Q: The target is a DUF3291 domain-containing protein from Acidimicrobiales.

Target sequence: MAHLAEFNIARLHHPLDAEQNAEFVAALEPINAIAEATPGFVWRLTAESGASASYVDVAEIDDPNVIVNFSIWEDLESFRHFLTKSGHGAYLRRRRDWFETPTEANVVCWWIDEGDHPTVAEALARLCTLRVSGPTEQGWPLTHPFVPRPPMNRDPAPRLLPEL

Starting nanobody, numbered sequentially along the chain: QVQLVESGGGSVQPGESLRLSCQASGRSFSQLTVAWYRQAPGKQRELVARIEDDGTTDYGDSAWGRFTISRDNTRNTVYLQMTSLNVEDTAVYYCNGLSLEVRNIQDFRAYWGRGTQVTVSS

A model of the two together, with the target as the first chain:
Amino acid sequence: MAHLAEFNIARLHHPLDAEQNAEFVAALEPINAIAEATPGFVWRLTAESGASASYVDVAEIDDPNVIVNFSIWEDLESFRHFLTKSGHGAYLRRRRDWFETPTEANVVCWWIDEGDHPTVAEALARLCTLRVSGPTEQGWPLTHPFVPRPPMNRDPAPRLLPEL
Amino acid sequence: QVQLVESGGGSVQPGESLRLSCQASGRSFSQLTVAWYRQAPGKQRELVARIEDDGTTDYGDSAWGRFTISRDNTRNTVYLQMTSLNVEDTAVYYCNGLSLEVRNIQDFRAYWGRGTQVTVSS
């Protein structure tokens, strides 16, 4: 069965440890606890200590004020349930206190095979495709969801790494 | 900076095959995610295939089962092998390189080739 991958990025006005972000930072652990306790939660990106992904130094991103969130859910309904439990609407009202307004898509979703492990590099490539092509099965916004396809071989060649 | 040059386009008949090449110059080829997109007149540019630096591949719906993407890091080249071509495959094919060494992820540094025309007609 396919799982939902959800990736989002945003850029802070100020460094994460700035006083202007104190309320945002204080919410990180409670919100992550809500996610992990929500039925259908599968996985989220964390720092080495197990802390919020907001503290992860993402090697693929050369901007210290960029924050990523990355999670996997059993289905879209489970993720929407999390958004309701965590008070997502309240965060939307306050988001500009902490984050710049994005000029392009900054949220991307796709269906991932059960047991696959996503990377930030893959998520960024899918966000790029969403920005270039609009919503497709490769990546879509929450406002235009795609349904998962029946299981099938989506790779026409054997999964072997190229020789270096 | 990275330059991408496509080659291998041309005119073919339905059912035939073509191999496109995308050669990169500049530093960091081994760190790029490389993709082929295509654009038919009046349509949006759509993903055909993508290959990550570690060789992981993914395919757009139009390419699934018929096209194969591969990379040769010793030649700084990505290939798109296209088989069972049909009229709907007529488009300009663009090589795309995504460098994740950008300063601001909200404004990705994506490198594009000039494109190569593929025409499938009877």

A: All structures and binding effects here are computational predictions, with no experimental measurements behind them.

Q: For the first step, tell me what the binder mutations Arg50His and Tyr59Ile do to affinity for the target.

A: They lower it sharply in the prediction, and no reliable pose emerges. In the binder's CDR2, Arg50 lies against the target's Ala125 and hydrogen-bonds to Thr129 and Gln138, while Tyr59 rests on the target's Pro156. Histidine may be too short to make arginine's bonds, though either mutation could be responsible. The starting design remains the running best.

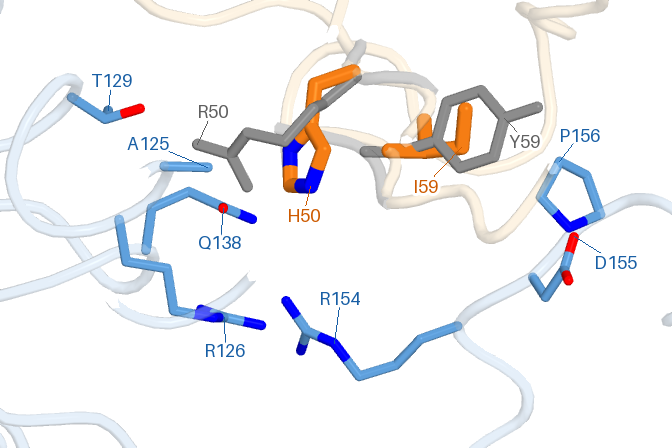
Arg50His and Tyr59Ile, laid onto the earlier pose near target Thr129, Gln138 and Pro156, with old side chains gray, new ones orange and target residues blue. Throughout, dashed lines are the polar contacts of just the one model drawn; the discussion ignores those that don't recur across predictions.

Q: Can Asp54Met, Leu98Tyr and Asn104His be regarded as beneficial for engaging the target?

A: No, they are predicted to be highly detrimental, leaving the pose uncertain. Asp54 has no stable contact and Asn104 only grazes the target, but Leu98 in CDR3 sits against the target's Ala125. Tyrosine might fit poorly against that helix, although its effect is not isolated.

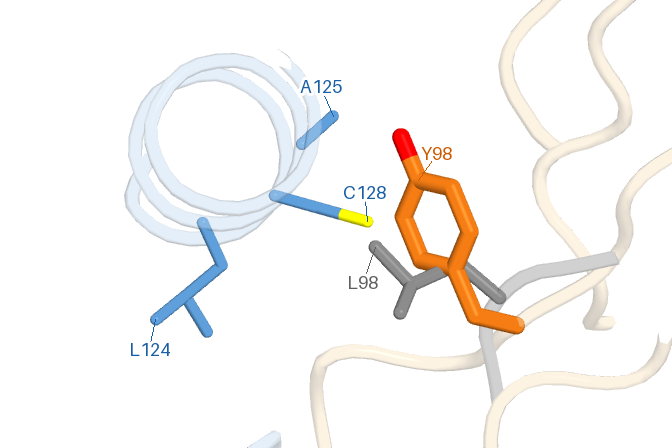
Leu98Tyr, laid onto the earlier pose beside target Leu124, Ala125 and Cys128.

Q: If the Thr56Lys and Glu101Arg variant were made, would it lose grip on the target?

A: No, its grip is expected to tighten greatly. Thr56 makes no lasting contact, whereas Lys56 forms a salt bridge with the target's Glu122. Glu101 skirts the target's acidic Glu60 and Asp62, whereas Arg101 pairs with Asp62. Both mutations bring positive charge to acidic patches, which plausibly explains the gain.

The binder's Val102 also gains a backbone hydrogen bond to the target's Glu60, and Gln106 bonds to the target's Thr103, though Leu100 loses some packing. This becomes the running best.

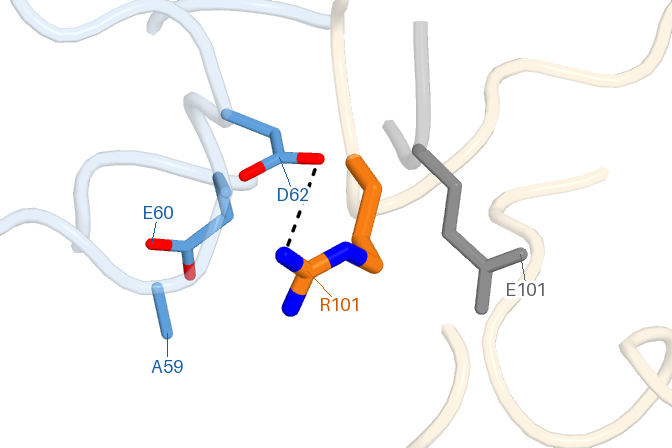
Glu101Arg beside target Ala59, Glu60 and Asp62.

Q: Are Glu52Asp and Arg109Thr deleterious to binding?

A: No, they are neutral in the prediction. The shorter Asp52 escapes Glu52's like-charge encounter with the target's Glu122, and neither residue at 109 holds a contact. Any relief may be offset in CDR3, where Val102 loses its backbone bonds and Gln106 trades the target's Thr103 for Arg131. Neither mutation is kept.

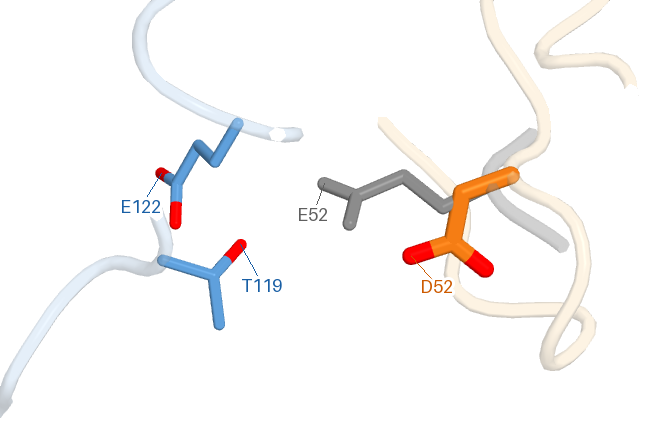
Glu52Asp near target Thr119 and Glu122.

Q: How would you describe the impact of Asn96Asp and Arg101Tyr on binding?

A: Negative, most likely, going by the prediction. Position 96 has no steady partner either way. Tyr101 merely brushes the target, giving up arginine's salt bridge to Asp62, and the binder's Asp107 ends up near the target's like-charged Glu104. A poorer charge match is a reasonable explanation.

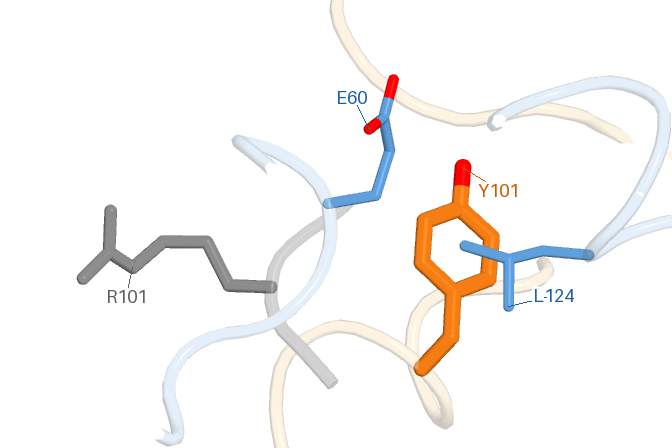
Arg101Tyr near target Glu60 and Leu124, with the old binder laid onto the new pose.

Q: After Arg50Ala and Arg101Tyr, does the binder bind more or less avidly?

A: Far less avidly, the prediction suggests, with no dependable pose. Alanine cannot supply Arg50's hydrogen bonds to the target's Thr129 and Gln138. Tyr101 appeared in the previous step with a milder loss, which casts suspicion on Ala50.

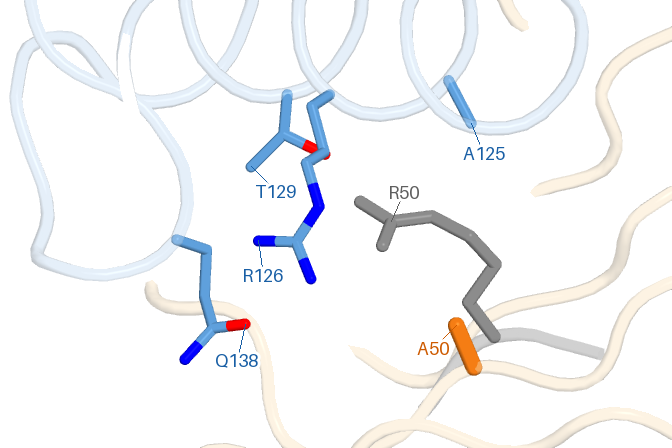
Arg50Ala facing target Ala125, Arg126, Thr129 and Gln138.

Q: Tell me what Thr33Leu, Leu98Gly and Phe108Tyr do to affinity.

A: They lower predicted affinity steeply, and the pose is unresolved. In the running best, Thr33 in CDR1 grazes the target's Ala125, Leu98 leans on it, and Phe108 covers the target's Leu124, Cys128 and Arg131. Glycine removes a hydrophobic side chain and tyrosine brings a hydroxyl to a largely nonpolar patch; either could be costly.

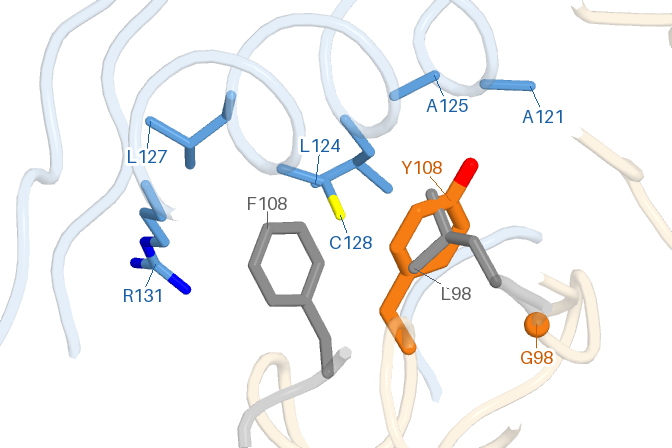
Phe108Tyr and Leu98Gly along target Leu124, Ala125, Cys128 and Arg131.

Q: Can Arg50Glu with Arg101Tyr be regarded as beneficial?

A: No, the pair is computed to be very detrimental, and no trustworthy pose results. Arg50 sits near the target's Arg126, so reversing its charge could look attractive. I infer that arginine's reach and hydrogen bonding matter more than that repulsion, although the salt bridge from 101 is sacrificed too.

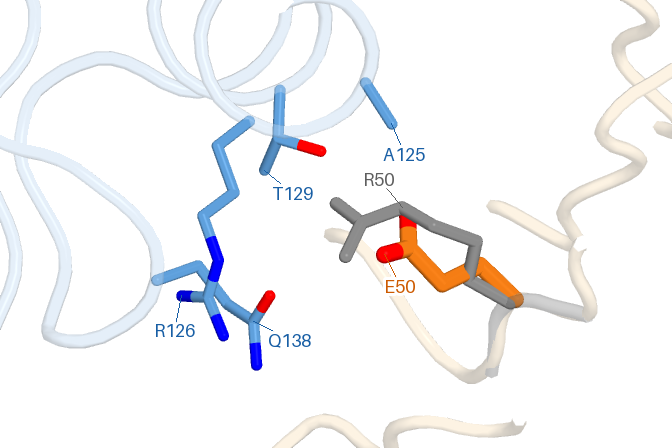
Arg50Glu, laid onto the earlier pose near target Arg126, Thr129 and Gln138.

Q: If the Arg50Leu and Arg101Lys variant were made, would it lose grip?

A: Yes, its modelled grip loosens greatly, with no clear placement on the target. Lysine keeps the charge with which Arg101 meets the target's Asp62. Leucine is the more drastic swap, since its side chain cannot hydrogen-bond to the target's Thr129 or Gln138, making it the likelier cause.

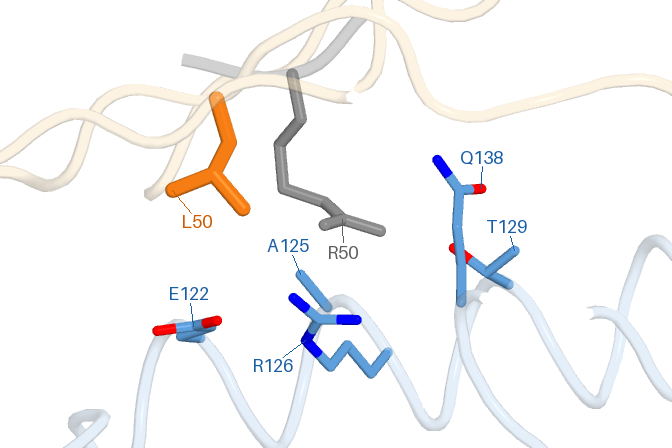
Arg50Leu facing target Ala125, Arg126, Thr129 and Gln138.

Q: Are Glu52Asp, Arg103His and Phe108Arg deleterious to binding?

A: Yes, deleterious, as predicted. Arg103 has a salt bridge with the target's Asp62, which His103 scarcely reaches. Arg108 abandons phenylalanine's seat on the target's Leu124, Cys128 and Arg131, only grazing Glu104. Asp52 again has no partner and belonged to a neutral pair earlier, so the CDR3 mutations probably account for the loss.

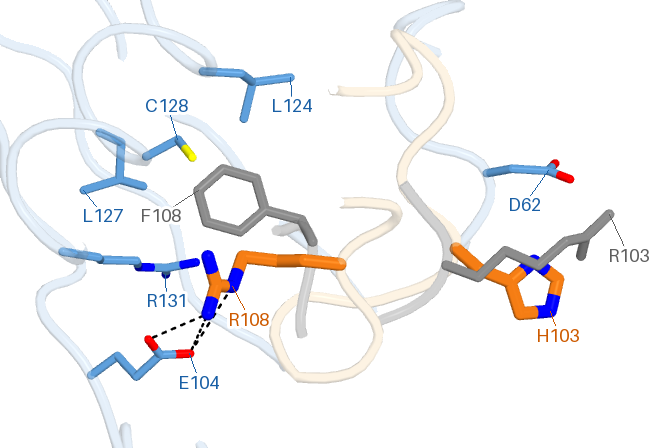
Phe108Arg and Arg103His with target Asp62, Glu104, Leu124, Cys128 and Arg131.

Q: How would you describe the impact of Leu98Gly, Phe108Leu and Arg109Lys?

A: Strongly negative, most likely; the prediction cannot settle on a pose. Arg109 has no regular contact to lose. The other mutations shrink side chains that lie on the target's helix around Ala125 and Cys128, presumably leaving too little hydrophobic surface against it.

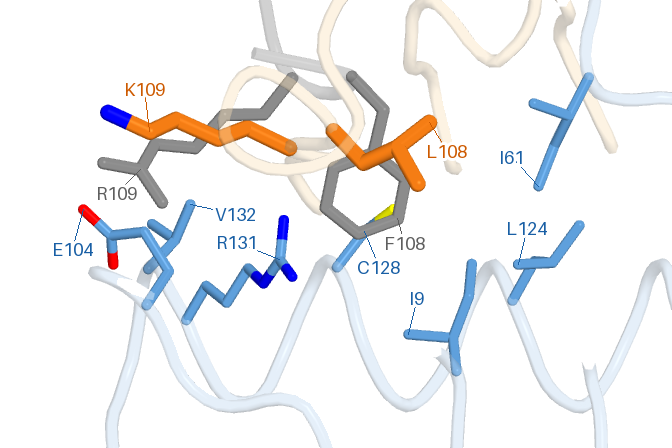
Phe108Leu and Arg109Lys near target Leu124, Cys128, Arg131 and Val132.

Q: After Arg50Leu and Glu52Ser, does the binder bind more or less avidly?

A: Much less avidly, it seems from the prediction, which offers no credible pose. Serine removes the acid near the target's Glu122, but that apparently cannot make up for losing Arg50's hydrogen bonds. Here the loss occurs with Arg101 intact, strengthening the case for Arg50.

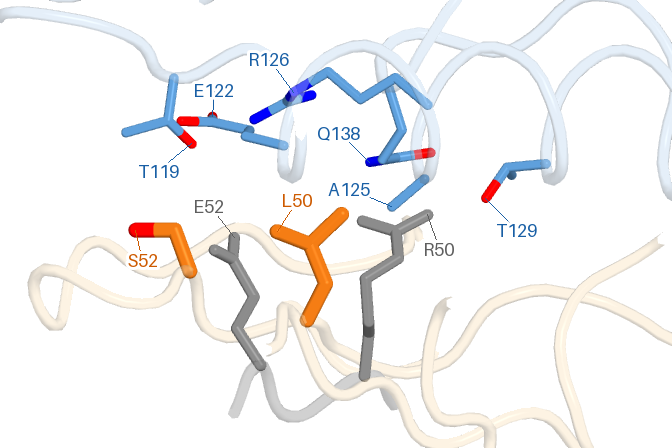
Arg50Leu and Glu52Ser near target Glu122, Ala125, Thr129 and Gln138.

Q: Tell me what Arg50Tyr, Arg101Ile and Arg103Tyr do to affinity.

A: They lower it drastically in the computation, leaving the pose undetermined. Arg101 and Arg103 both pair with the target's Asp62, and their replacements are uncharged. Tyrosine at 50 is long and can hydrogen-bond, but its rigid ring may not reproduce arginine's geometry. The blame cannot be divided.

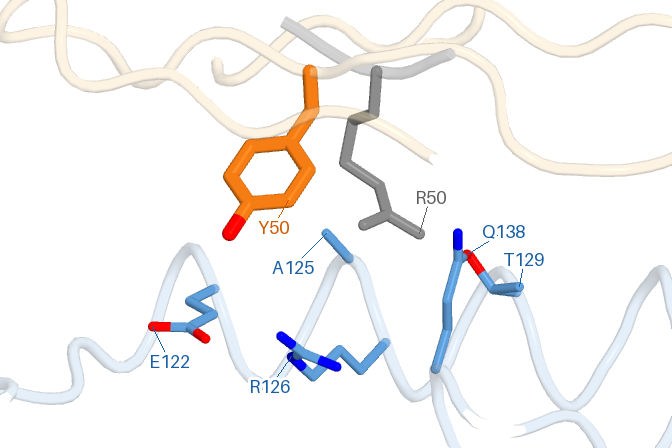
Arg50Tyr facing target Ala125, Arg126, Thr129 and Gln138.

Q: Can Glu52Pro and Phe108Asn be regarded as beneficial?

A: No, they are predicted to be detrimental. Pro52 ends the repulsion with the target's Glu122, yet the binder's Lys56 loses its salt bridge to that residue, perhaps because proline reshapes CDR2. Small, polar Asn108 hardly meets the target's Leu124 and Arg131, where phenylalanine lay snugly.

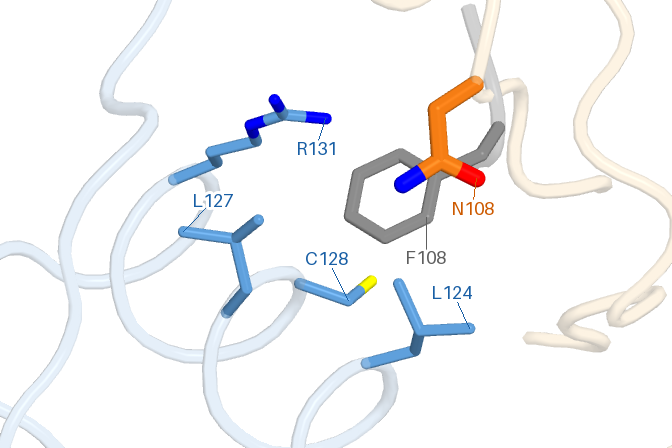
Phe108Asn opposite target Leu124, Leu127, Cys128 and Arg131.

Q: If the Val102Leu and Gln106Leu variant were made, would it lose grip?

A: No, its grip is predicted to tighten. The pose shifts, and Leu106 exchanges glutamine's hydrogen bonds to the target's Thr103 for packing on the strand residues Ile9 and Arg11, plus a backbone bond to Arg131. Leu102 loses valine's backbone bonds to the target's Glu60 and Asp62. The new hydrophobic contact may outweigh those losses. Both mutations join the running best.

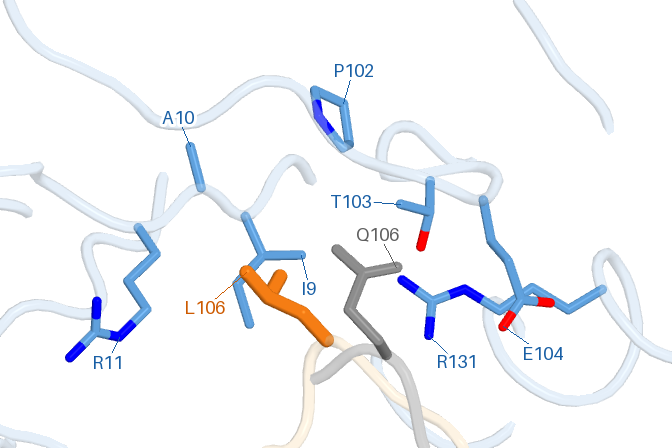
Gln106Leu among target Ile9, Arg11, Thr103 and Arg131.

Q: Are Ile105Phe, Asp107Gly and Phe108Trp deleterious to binding?

A: Yes, severely so in the prediction. Ile105 rests on the target's Leu124, whereas Phe105 finds no stable partner, and Gly107 loses aspartate's glancing contacts. Trp108 still packs, on the target's Leu124, Leu127 and Arg131, but the binder's Leu98 comes off Leu124. Larger rings and a flexible glycine may disturb the loop's fit.

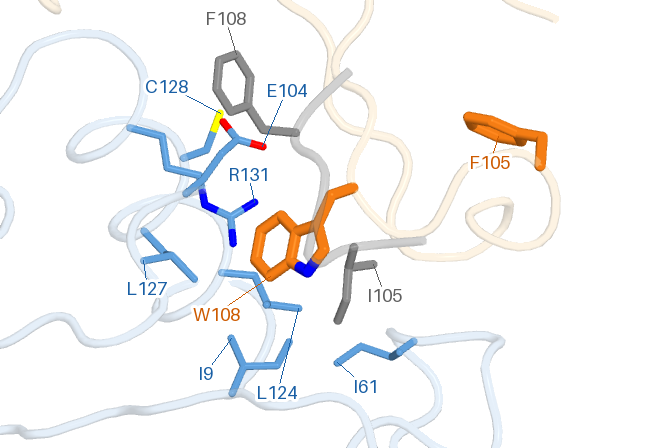
Phe108Trp and Ile105Phe with target Ile9, Leu124, Leu127 and Arg131.

Q: How would you describe the impact of Leu100Tyr and Leu106Ala?

A: Negative, most likely, on the computed result. Tyr100 keeps the target's Glu60 and Ala121 but loses leucine's contacts with Val120 and Leu124. Ala106 only skims the target's Ile9 and Arg11 and lacks the backbone bond to Arg131. Thinner hydrophobic packing at both sites would explain it.

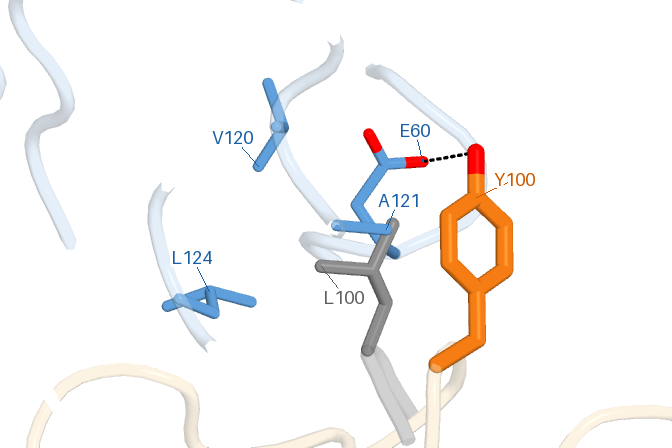
Leu100Tyr beside target Glu60, Val120, Ala121 and Leu124.

Q: After Leu106Asp, Asp107Lys and Ala110Gln, does the binder bind more or less avidly?

A: More avidly, according to the prediction. The pose shifts, and Asp106 leaves leucine's site to lie against the target's Pro102 and Thr103, hydrogen-bonding to the latter's side chain and backbone. Lys107 just grazes the target's Arg131, though the swap removes an acid from near Glu104. Gln110 reaches the target's Cys128, where alanine had no steady contact. These changes may share the credit, and all enter the running best.

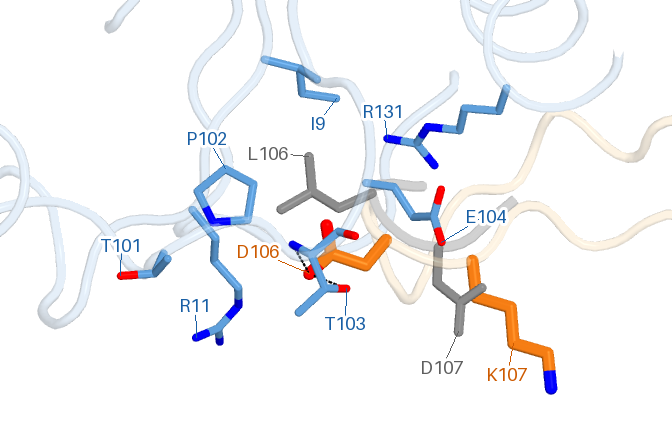
Leu106Asp and Asp107Lys near target Pro102, Thr103, Glu104 and Arg131.

Q: Which design is best overall?

A: That one, which is predicted to bind far better than the start, with a confidently modelled interface. It carries Thr56Lys, Glu101Arg, Val102Leu, Gln106Asp, Asp107Lys and Ala110Gln.

Final sequence: QVQLVESGGGSVQPGESLRLSCQASGRSFSQLTVAWYRQAPGKQRELVARIEDDGKTDYGDSAWGRFTISRDNTRNTVYLQMTSLNVEDTAVYYCNGLSLRLRNIDKFRQYWGRGTQVTVSS

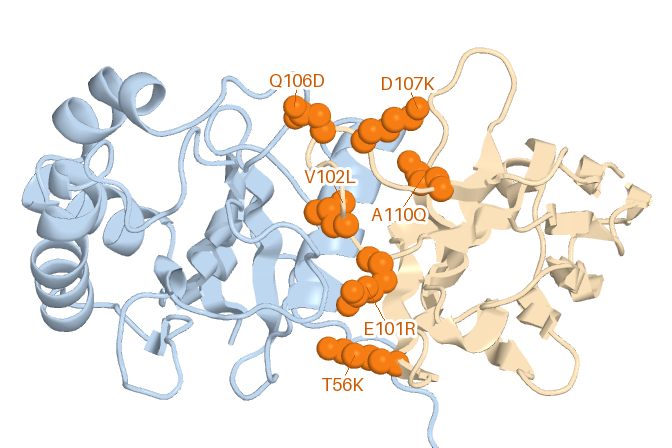
The final complex, with the target pale blue, the binder pale orange and side chains that differ from the start as orange spheres.

Q: What does this target want from a binder?

A: The predictions favor broad coverage of its helix from Ala121 to Ser133. The binder's Arg50 appears central, hydrogen-bonding to the target's Ala125 backbone, Thr129 and Gln138. Hydrophobic Leu98, Leu100 and Phe108 in CDR3 cover the target's Ala121, Leu124, Ala125, Leu127 and Cys128, while framework Tyr37 and Trp112 meet its Val132.

Around that core they favor complementary charges: binder Lys56 for target Glu122, Asp58 for Arg126, Asp61 for Arg149 and Arg103 for Asp62. Arg101 arrives with the largest gain, though its salt bridge is absent from the final model.

The CDR3 tip seems adaptable. Position 106 can offer leucine for packing or aspartate for hydrogen bonds. In the final pose, Ile105 occupies the target's Ile9 and Arg11 patch, and Leu102 makes backbone bonds to the target's Glu60 and Asp62.

The predictions argue against replacing Arg50, Leu98 or Phe108, or stripping positive charge from 101 and 103. Every such variant fares worse, though always with accompanying mutations, so the role of each position remains an inference.